# Tuning an antibody Fv against a DUF6916 protein

A single aspartate stood out at this site, the only charged side chain on a surface of leucines, a phenylalanine and mostly small residues. It belonged to a DUF6916 family protein from Undibacterium, whose sequence here may be one domain of the whole. All structures and changes in binding came from computer prediction, not from experiment.

Target sequence: MTFTAAQFLPHVGSQFSIPFGDGLSLTLTLDDVKDSTTASSPHHFFSLNFSSNASTALPQGIYALQHASLATQEIFLVPFSKTERGVSYSATFSVEK

Starting antibody Fv: VH: QVQLVQSGAEVKKPGSSVKVSCKASGGTFSNFVFGWVRQAPGQGLEWVGSVNDNSGDTNYARKFQGRVTITADKSSNIAYMELTSLRFEDTAVYYCARVSELRIATEDGSFKLFHSVWGQGTTVTVSS VL: QSALTQPPSASGSPGQSVTISCTGTYNDVGYKNFDSWYQQHAGKVPKLMIFELGLELSGVPDRFSGSKSGNTASLTVSGLQAEDEADYYCSSSDSSSGYVVFGGGTKLTVL

The two are predicted to dock like this:
């Protein structure tokens, strides 16, 4: 299966969960999907933006993102904004068509 | 699920020593941090210290420096807390706990600690 | 002596909200690293209720919530129930030293 922006688009506004063990988890909201794929490209290029309400930012790295409607995805998240209201993360993909 | 089972109650005289054990079971970890917290009768929780069973690194509350030794045996999954030169005010329930950490994205590479699982407690009574 | 200051008691009637404060000093271990709340029923072992703002713990009712501002953290129990009667302790850690400190505790009474 190949990841595409279309697989995530229906889930904008929905919640993903990262488990850490010991009953601890972080909830992320998928805020945006940006599809930069061109027709001539042999790759799908897209990015996902997530946000959390937690004041604590996770270090960049691969996390298992769980969702009610998608299989668990191991996604490389990069924190790019931190405010008193939460943290924003991005994940960027370049996947063969 | 992780469980912590502690050794039984102790009655000790002032000036003596006590060694409390804590066995971890129900999980497999590359390392395990044991924390020790005590509670005197009618009083609050007081942090004693911790040990990392992989590195052997310890941290002791300043109040207990020089009187406490916390050790762990990784092969048996047992940690020990030994408190020497006992006084009447050392009468308390001594809890062991698993100390878990969450790394956070900060400029200094900081992390936060929490006591995720607690043992049943060991009552130590210092009486003449 | 605790470097985290809590009121010794708090009370509320069933269905109300109660907030318990925890204040650290600027130069102590826990000021900027405040991270957890523990519940202890009489005669029982402590239980972790809140770790870090915005993170979830399974098995903890969502009526328990935390917040912090400056050097003060707060635990709020909404929709107060009889089983919430317990002692509550805040705790903080210093990531550089690995040291931990607990607040003096707050006895919550449900009227």
């Amino acid at each position: 299966m190949t990841f595409t922006a279309a697989q995530f688009l229906p889930h904008v506004g929905s919640q993903f969960s990262i488990p850490f063990g010991d009953g601890l988890s972080l909830t992320l909201t998928l805020d945006d999907v940006k599809d930069s794929t061109t027709a001539s490209s042999p790759h799908h290029f897209f990015s996902l933006n997530f946000s959390s309400n937690a004041s604590t930012a996770l270090p960049q790295g691969i996390y298992a993102l769980q969702h009610a409607s998608l299989a668990t995805q191991e996604i490389f998240l990069v924190p790019f904004s931190k405010t008193e209201r939460g943290v924003s993360y991005s994940a960027t993909f370049s996947v063969e068509k | 699920q992780v469980q912590l089972v502690q050794s039984g109650a102790e009655v000790k005289k002032p000036g003596s020593s006590v060694k409390v054990s804590c066995k971890a079971s129900g999980g497999t970890f590359s390392n395990f941090v044991f924390g020790w917290v005590r509670q005197a009768p009618g009083q609050g929780l007081e942090w004693v210290g911790s040990v990392n069973d992989n590195s052997g690194d310890t941290n002791y509350a300043r109040k207990f420096q020089g009187r406490v030794t916390i050790t762990a045996d990784k092969s048996s999954n047992i940690a020990y807390m030994e408190l020497t030169s006992l006084r009447f005010e050392d009468t308390a329930v001594y809890y062991c706990a698993r100390v878990s950490e969450l790394r956070i994205a900060t400029e200094d590479g900081s992390f936060k600690l929490f006591h995720s699982v607690w043992g049943q407690g060991t009552t130590v009574t210092v009486s003449s | 002596q605790s470097a985290l200051t809590q009121p010794p008691s708090a009370s509320g009637s069933p269905g109300q909200s109660v907030t318990i404060s925890c204040t650290g000093t600027y130069n102590d271990v826990g000021y900027k690293n405040f991270d957890s709340w523990y519940q202890q029923h009489a005669g029982k072992v402590p239980k972790l209720m809140i770790f870090e703002l915005g993170l979830e713990l399974s098995g903890v009712p969502d009526r328990f919530s935390g917040s912090k501002s400056g050097n003060t953290a707060s635990l709020t129990v909404s929709g107060l129930q009889a089983e919430d009667e317990a002692d509550y302790y805040c705790s903080s850690s210093d990531s550089s030293s690995g040291y931990v400190v607990f607040g003096g505790g707050t006895k919550l009474t449900v009227l």

Residues are numbered sequentially along each chain, not by an antibody scheme. The aspartate, target D22, lay in a loop between strand residues F20 and L24, and a second target loop ran from N53 to P59. The Fv met both mainly with CDR-H3 of VH and CDR-L2 of VL. A script chose the swaps, and each trial was compared with the parent, the best design up to that point.

## 1. VH E101G and VL L57T

VH E101, in CDR-H3, had no consistent contact with the target, while VL L57, in CDR-L2, rested against target L24. With glycine and threonine in their places, the design underperformed in silico and was dropped.

The complex could not be modelled with confidence. A shorter, polar threonine may have covered L24 poorly, or glycine may have loosened CDR-H3.

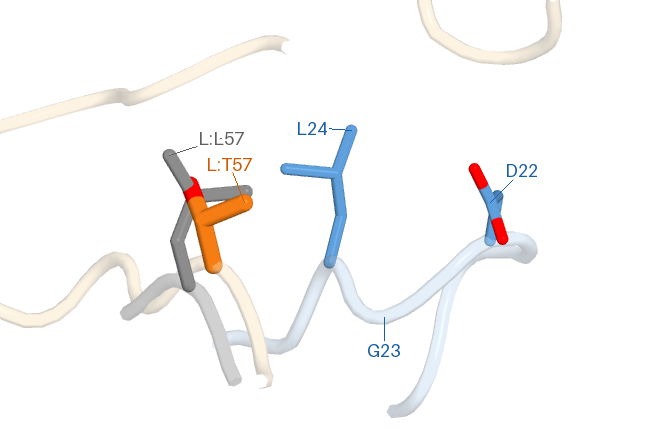
VL L57T near target D22, G23 and L24, with the old side chain gray, the new one orange and the target's residues blue. Dashes in these pictures mark polar contacts in a single prediction; the text follows the consensus of the predictions, so the two can differ.

## 2. VH A105Y and VL F51N

VH A105, in CDR-H3, lay against target A57 and formed a main-chain hydrogen bond with it. VL F51, in the framework, touched target L24. Predicted binding was reduced, so neither swap was kept.

No reliable binding geometry emerged. Tyrosine may have been too large where two backbones came so close, and asparagine offered a polar amide to a leucine. Either could have been responsible.

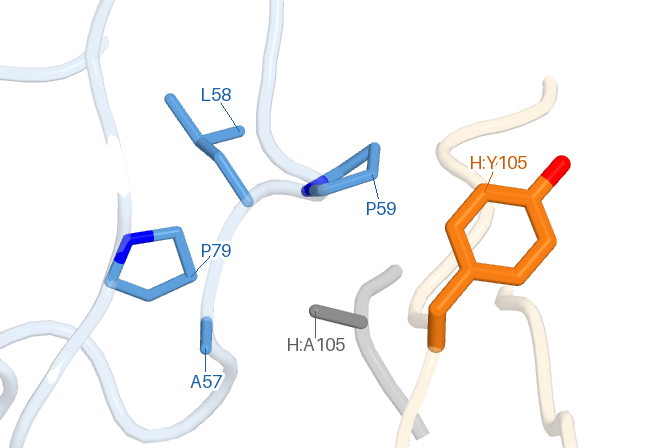
VH A105Y beside target A57, L58, P59 and P79.

## 3. VL N33D

VL N33, in CDR-L1, made no lasting contact with the target, and aspartate added a negative charge with little change of shape. The modelled interaction got stronger, and this design became the parent.

VL D33 did not engage the target either, so the contacts did not explain the gain.

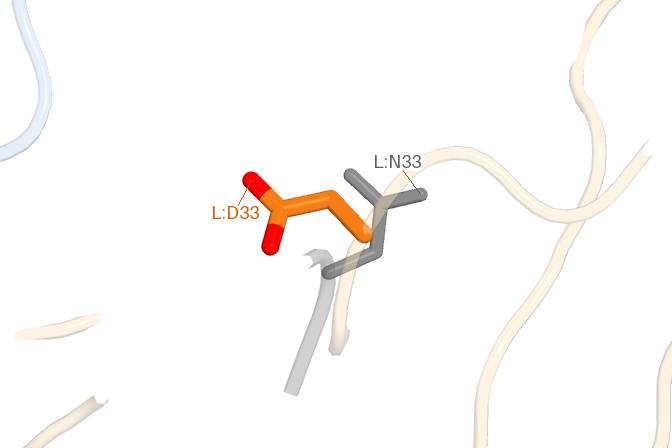
VL N33D, with no target residue near enough to be drawn.

## 4. VL L57E

This time VL L57, the leucine against target L24, was changed alone, to glutamate. The swap was predicted to destabilize the complex severely and was discarded.

The Fv could no longer be placed with any certainty. A carboxylate is a poor partner for a leucine and might also have been repelled by nearby target D22. Together with trial 1, this suggested that the position preferred a sizeable nonpolar side chain.

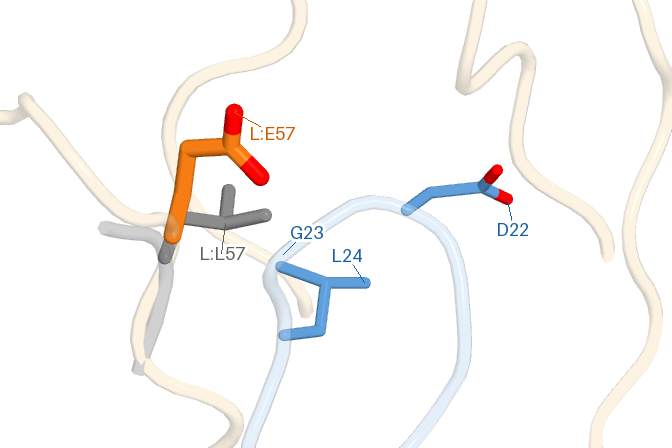
VL L57E next to target D22, G23 and L24.

## 5. VL E56A

VL E56, in CDR-L2, paired its backbone with target S25 and also hydrogen-bonded to target T27. Cutting it back to alanine greatly reduced predicted binding, and the parent stayed.

The model gave no dependable arrangement of the complex. Alanine can still make main-chain bonds, so the loss pointed to the glutamate side chain, perhaps as an acceptor for T27 that helped hold the loop against the target strand.

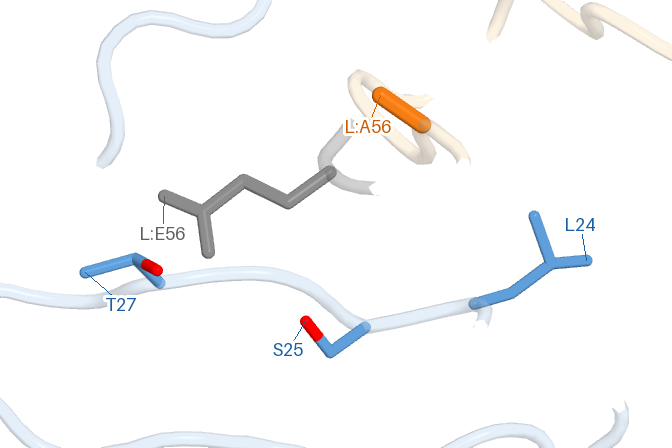
VL E56A alongside target L24, S25 and T27.

## 6. VL L53A and VL L55F

Both swaps fell in CDR-L2. In the parent, VL L53 shared a main-chain hydrogen bond with target S55, and VL L55 sat against target F20 and L26. The pair outperformed the parent in silico and was carried forward.

VL A53 only grazed target N53 and A54, but VL F55 spread across target F20, L24, L26 and A54. Elsewhere, VH K112 reached target T56, VL E52 bonded to the backbone of that threonine, and VL G54 paired with the backbone of target T27. The broad ring probably suited the hydrophobic patch, and alanine may have let the loop settle, though their contributions could not be separated.

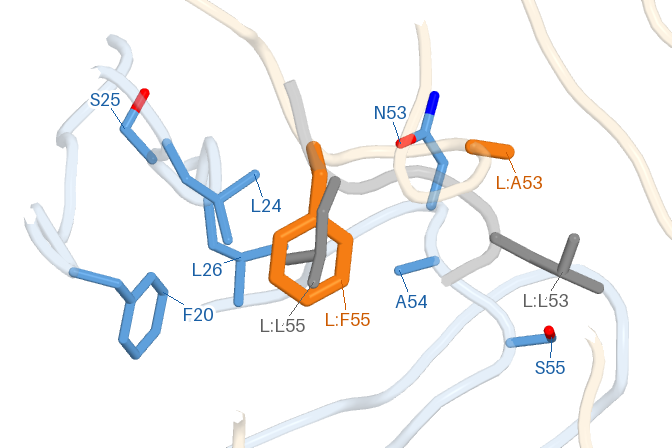
VL L55F and VL L53A among target F20, L24, L26, N53, A54 and S55.

## 7. VL E56R

Arginine reversed the charge of VL E56, which had bonded to target S25 and T27. The modelled interaction became much weaker, and the glutamate was retained.

VL R56 kept the main-chain bond to S25 but lost the bond to T27. Although VL L57 picked up target G23, VH A105 came away from target A57 and VH K112 from target T56. As with alanine, removing the carboxylate seemed to unsettle more than its immediate surroundings.

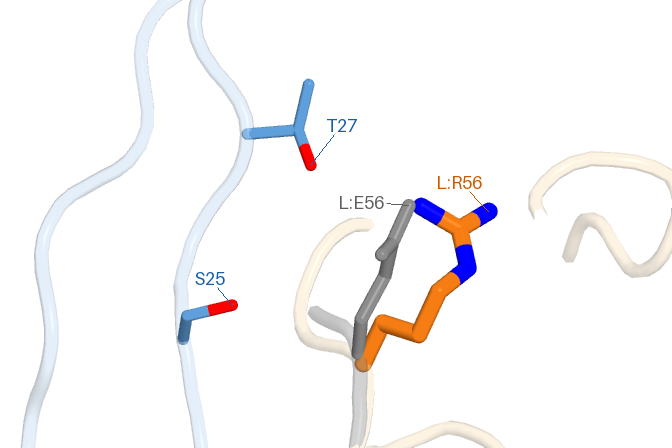
VL E56R facing target S25 and T27.

## 8. VH L102D and VL S58N

VH L102, in CDR-H3, touched target F20 and L58. VL S58, in CDR-L2, nestled against target G23 and hydrogen-bonded to it through the backbone. The double swap underperformed by a wide margin in silico and was set aside.

The predicted placement was too uncertain to read contacts from. Burying an aspartate against hydrophobic residues was the likelier problem, but asparagine might also have crowded G23.

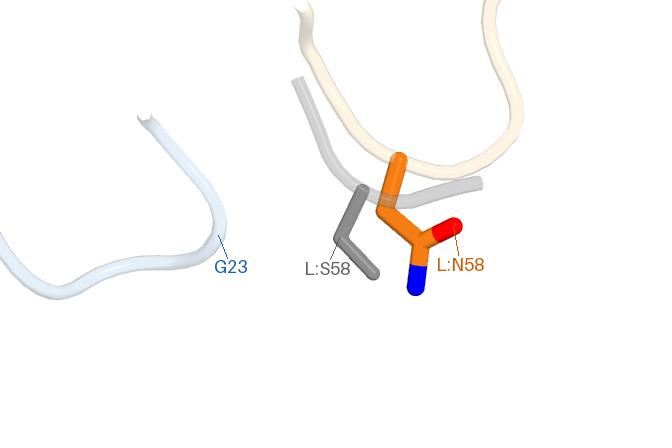
VL S58N beside target G23.

## 9. VH F114A and VL F51L

Two phenylalanines leaned on target L24, VH F114 from CDR-H3 and VL F51 from the framework. Shrinking both left predicted binding essentially unchanged, and the parent was not replaced.

VL L51 still touched L24, whereas VH A114 did not. CDR-H3 also shifted its hold. VH L102 traded target F20 for T56, VH A105 left target A57 for a main-chain bond with target S55, and VH R103 took over the bond to A57. Neither ring appeared essential, perhaps because this rearrangement compensated.

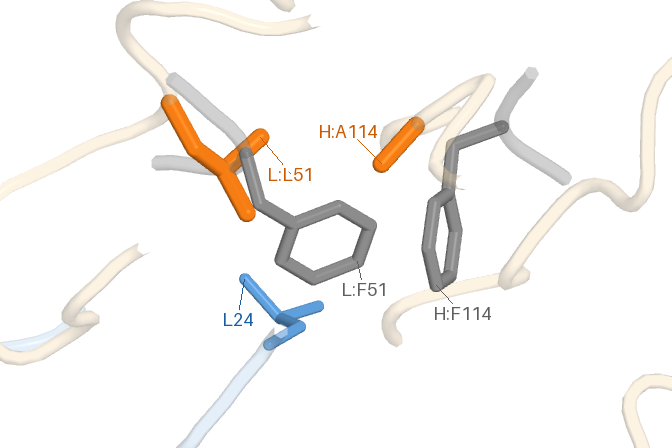
VL F51L and VH F114A around target L24.

## 10. VH R103K and VH F114L

In CDR-H3, VH R103 lay against target P59 and VH F114 against target L24. These conservative swaps were predicted to destabilize the complex and were not adopted.

Lysine still reached P59, but leucine only brushed L24, and VH K112 lost target T56. Since alanine at VH 114 had been tolerated in trial 9, albeit with a different partner swap, the missing ring alone was not a convincing explanation.

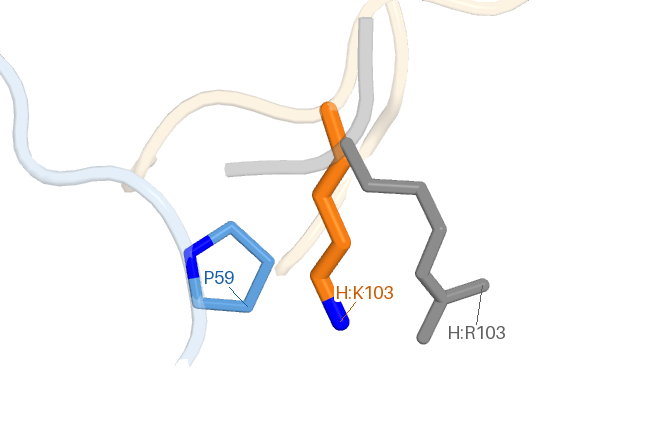
VH R103K next to target P59.

## 11. VH I104T and VL L57R

VH I104, in CDR-H3, contacted target T56, and VL L57 covered target L24. With threonine and arginine installed, the modelled interaction got weaker, leaving the parent in place.

VH T104 kept its contact. VL R57 gave up L24 and hydrogen-bonded to the backbone of target D22, without forming a salt bridge. That bond may have been poor compensation for the hydrophobic contact, although the threonine could have shared the blame.

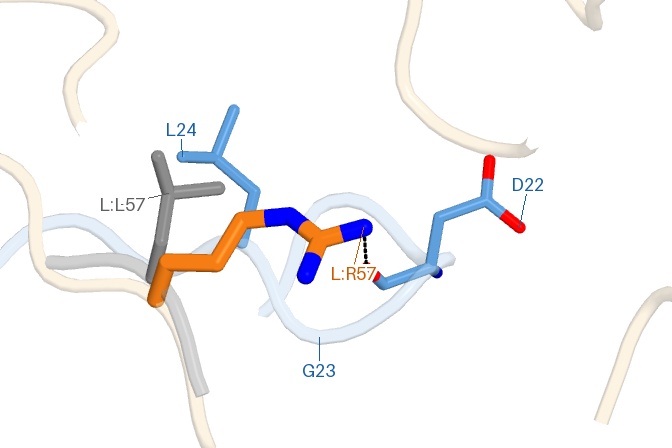
VL L57R near target D22, G23 and L24.

## 12. VL F55I and VL L57V

VL F55 spanned target F20, L24, L26 and A54, with VL L57 also against L24. Both became smaller, beta-branched hydrophobic residues. Predicted binding fell sharply, and the swaps were rejected.

VL I55 kept F20, L24 and L26 but no longer reached A54. VL V57 still touched L24, while VH K112 lost target T56. These modest changes only partly explained so large a drop, but they suggested that side-chain reach and shape mattered as well as hydrophobicity.

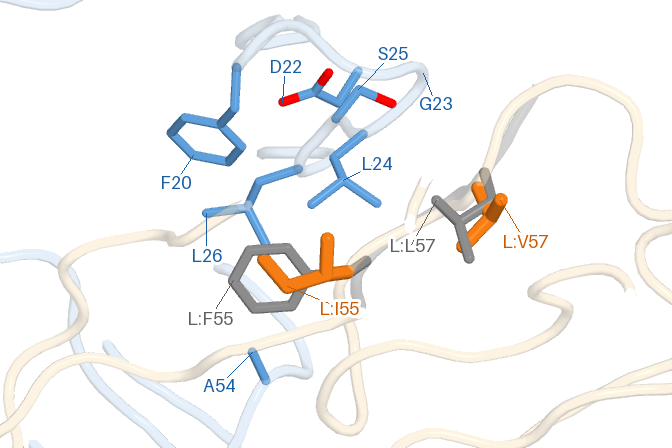
VL F55I and VL L57V with target F20, L24, L26 and A54.

## 13. VH I104V

Valine removed one carbon from VH I104, the residue against target T56. The design performed about as well as the parent in silico, and isoleucine stayed.

VH V104 maintained the contact, as threonine had, so the extra carbon apparently contributed little.

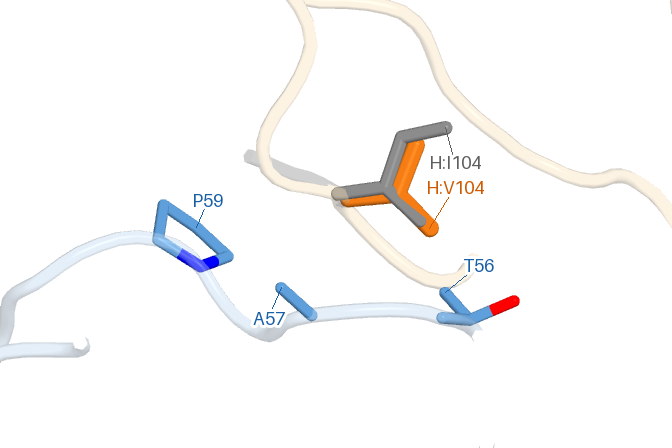
VH I104V beside target T56, A57 and P59.

## 14. VL E52P

VL E52, in CDR-L2, hydrogen-bonded to both the side chain and the backbone of target T56. Proline here was predicted to destabilize the complex heavily and was not kept.

VL P52 made no persistent target contact. Losing the carboxylate probably released this part of the target loop, and the rigid ring may also have distorted CDR-L2.

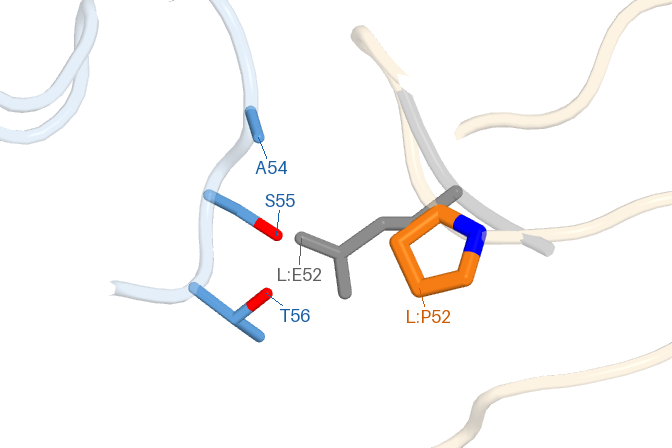
VL E52P opposite target A54, S55 and T56.

## 15. VH R98I and VH S116G

From the two ends of CDR-H3, VH R98 formed a salt bridge with target D22 and VH S116 hydrogen-bonded to it. The modelled interaction was far weaker with isoleucine and glycine, so the parent stood.

Neither new residue held D22, and VL E52 lost its bond to the backbone of target T56. A carboxylate at an interface needs polar partners to replace water, and removing these together probably left it poorly satisfied.

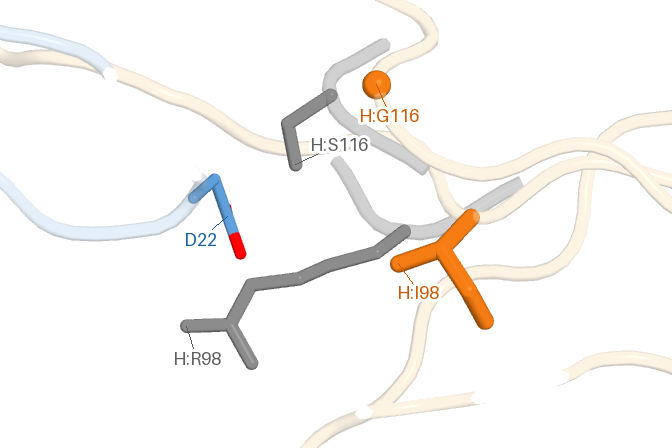
VH S116G and VH R98I around target D22.

## 16. VH S100I and VH R103P

In CDR-H3, VH S100 hydrogen-bonded to target D22, and VH R103 touched target P59. Predicted binding improved, and both swaps were kept.

VH I100 gave up the hydrogen bond but lay across target F20, G21, D22 and L24, while VH P103 stayed against P59. VH V117 gained D22 and VL L57 gained target G23, as VL F51 lost target L24 and VL F55 lost target F20 and L24. Isoleucine plausibly took over that hydrophobic surface while VH R98 and S116 still satisfied the aspartate. Proline may have stiffened the loop, but neither swap was tested alone.

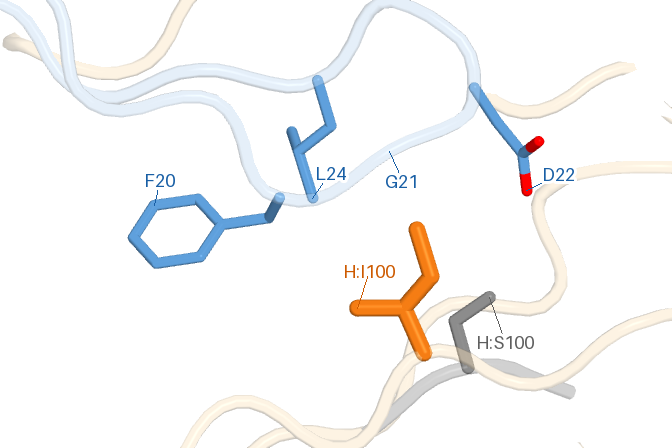
VH S100I against target F20, G21, D22 and L24.

## The final design and what the target wanted

The best design carried VH S100I and R103P with VL N33D, L53A and L55F. It far outperformed the starting Fv in silico, although its predicted interface was only moderately certain.

Final Fv: VH: QVQLVQSGAEVKKPGSSVKVSCKASGGTFSNFVFGWVRQAPGQGLEWVGSVNDNSGDTNYARKFQGRVTITADKSSNIAYMELTSLRFEDTAVYYCARVIELPIATEDGSFKLFHSVWGQGTTVTVSS VL: QSALTQPPSASGSPGQSVTISCTGTYNDVGYKDFDSWYQQHAGKVPKLMIFEAGFELSGVPDRFSGSKSGNTASLTVSGLQAEDEADYYCSSSDSSSGYVVFGGGTKLTVL

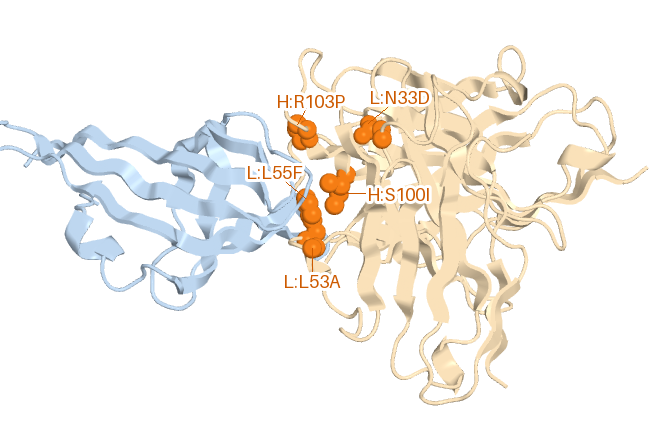
The whole final complex, with the target pale blue, the binder pale orange and the side chains that differ from the start shown as orange spheres.

The predictions favored polar partners for target D22, namely a positive charge at VH 98 and a hydroxyl at VH 116. Around them they favored hydrophobic cover for target F20, L24 and L26, from isoleucine at VH 100, leucine at VH 102 and VL 57, and phenylalanine at VL 55. Much of this evidence came from paired swaps.

CDR-L2 followed the target strand through main-chain bonds from VL G54, E56 and S58, and the predictions preferred glutamate at VL 52 and 56. VL E52 held target S55 and T56, while VL E56 beat both alternatives even though its bond to target T27 was absent from the final model. The best design also kept a small residue at VH 105 against target A57, and an unexplained aspartate at VL 33. VH 104 tolerated valine, and the rings at VH 114 and VL 51 could be replaced together, by alanine and leucine respectively.

The changes to avoid, by these predictions, were charges on the hydrophobic patch, smaller side chains at VL 55 and 57 together, loss of either CDR-L2 glutamate, and stripping target D22 of its arginine and serine partners at VH 98 and 116.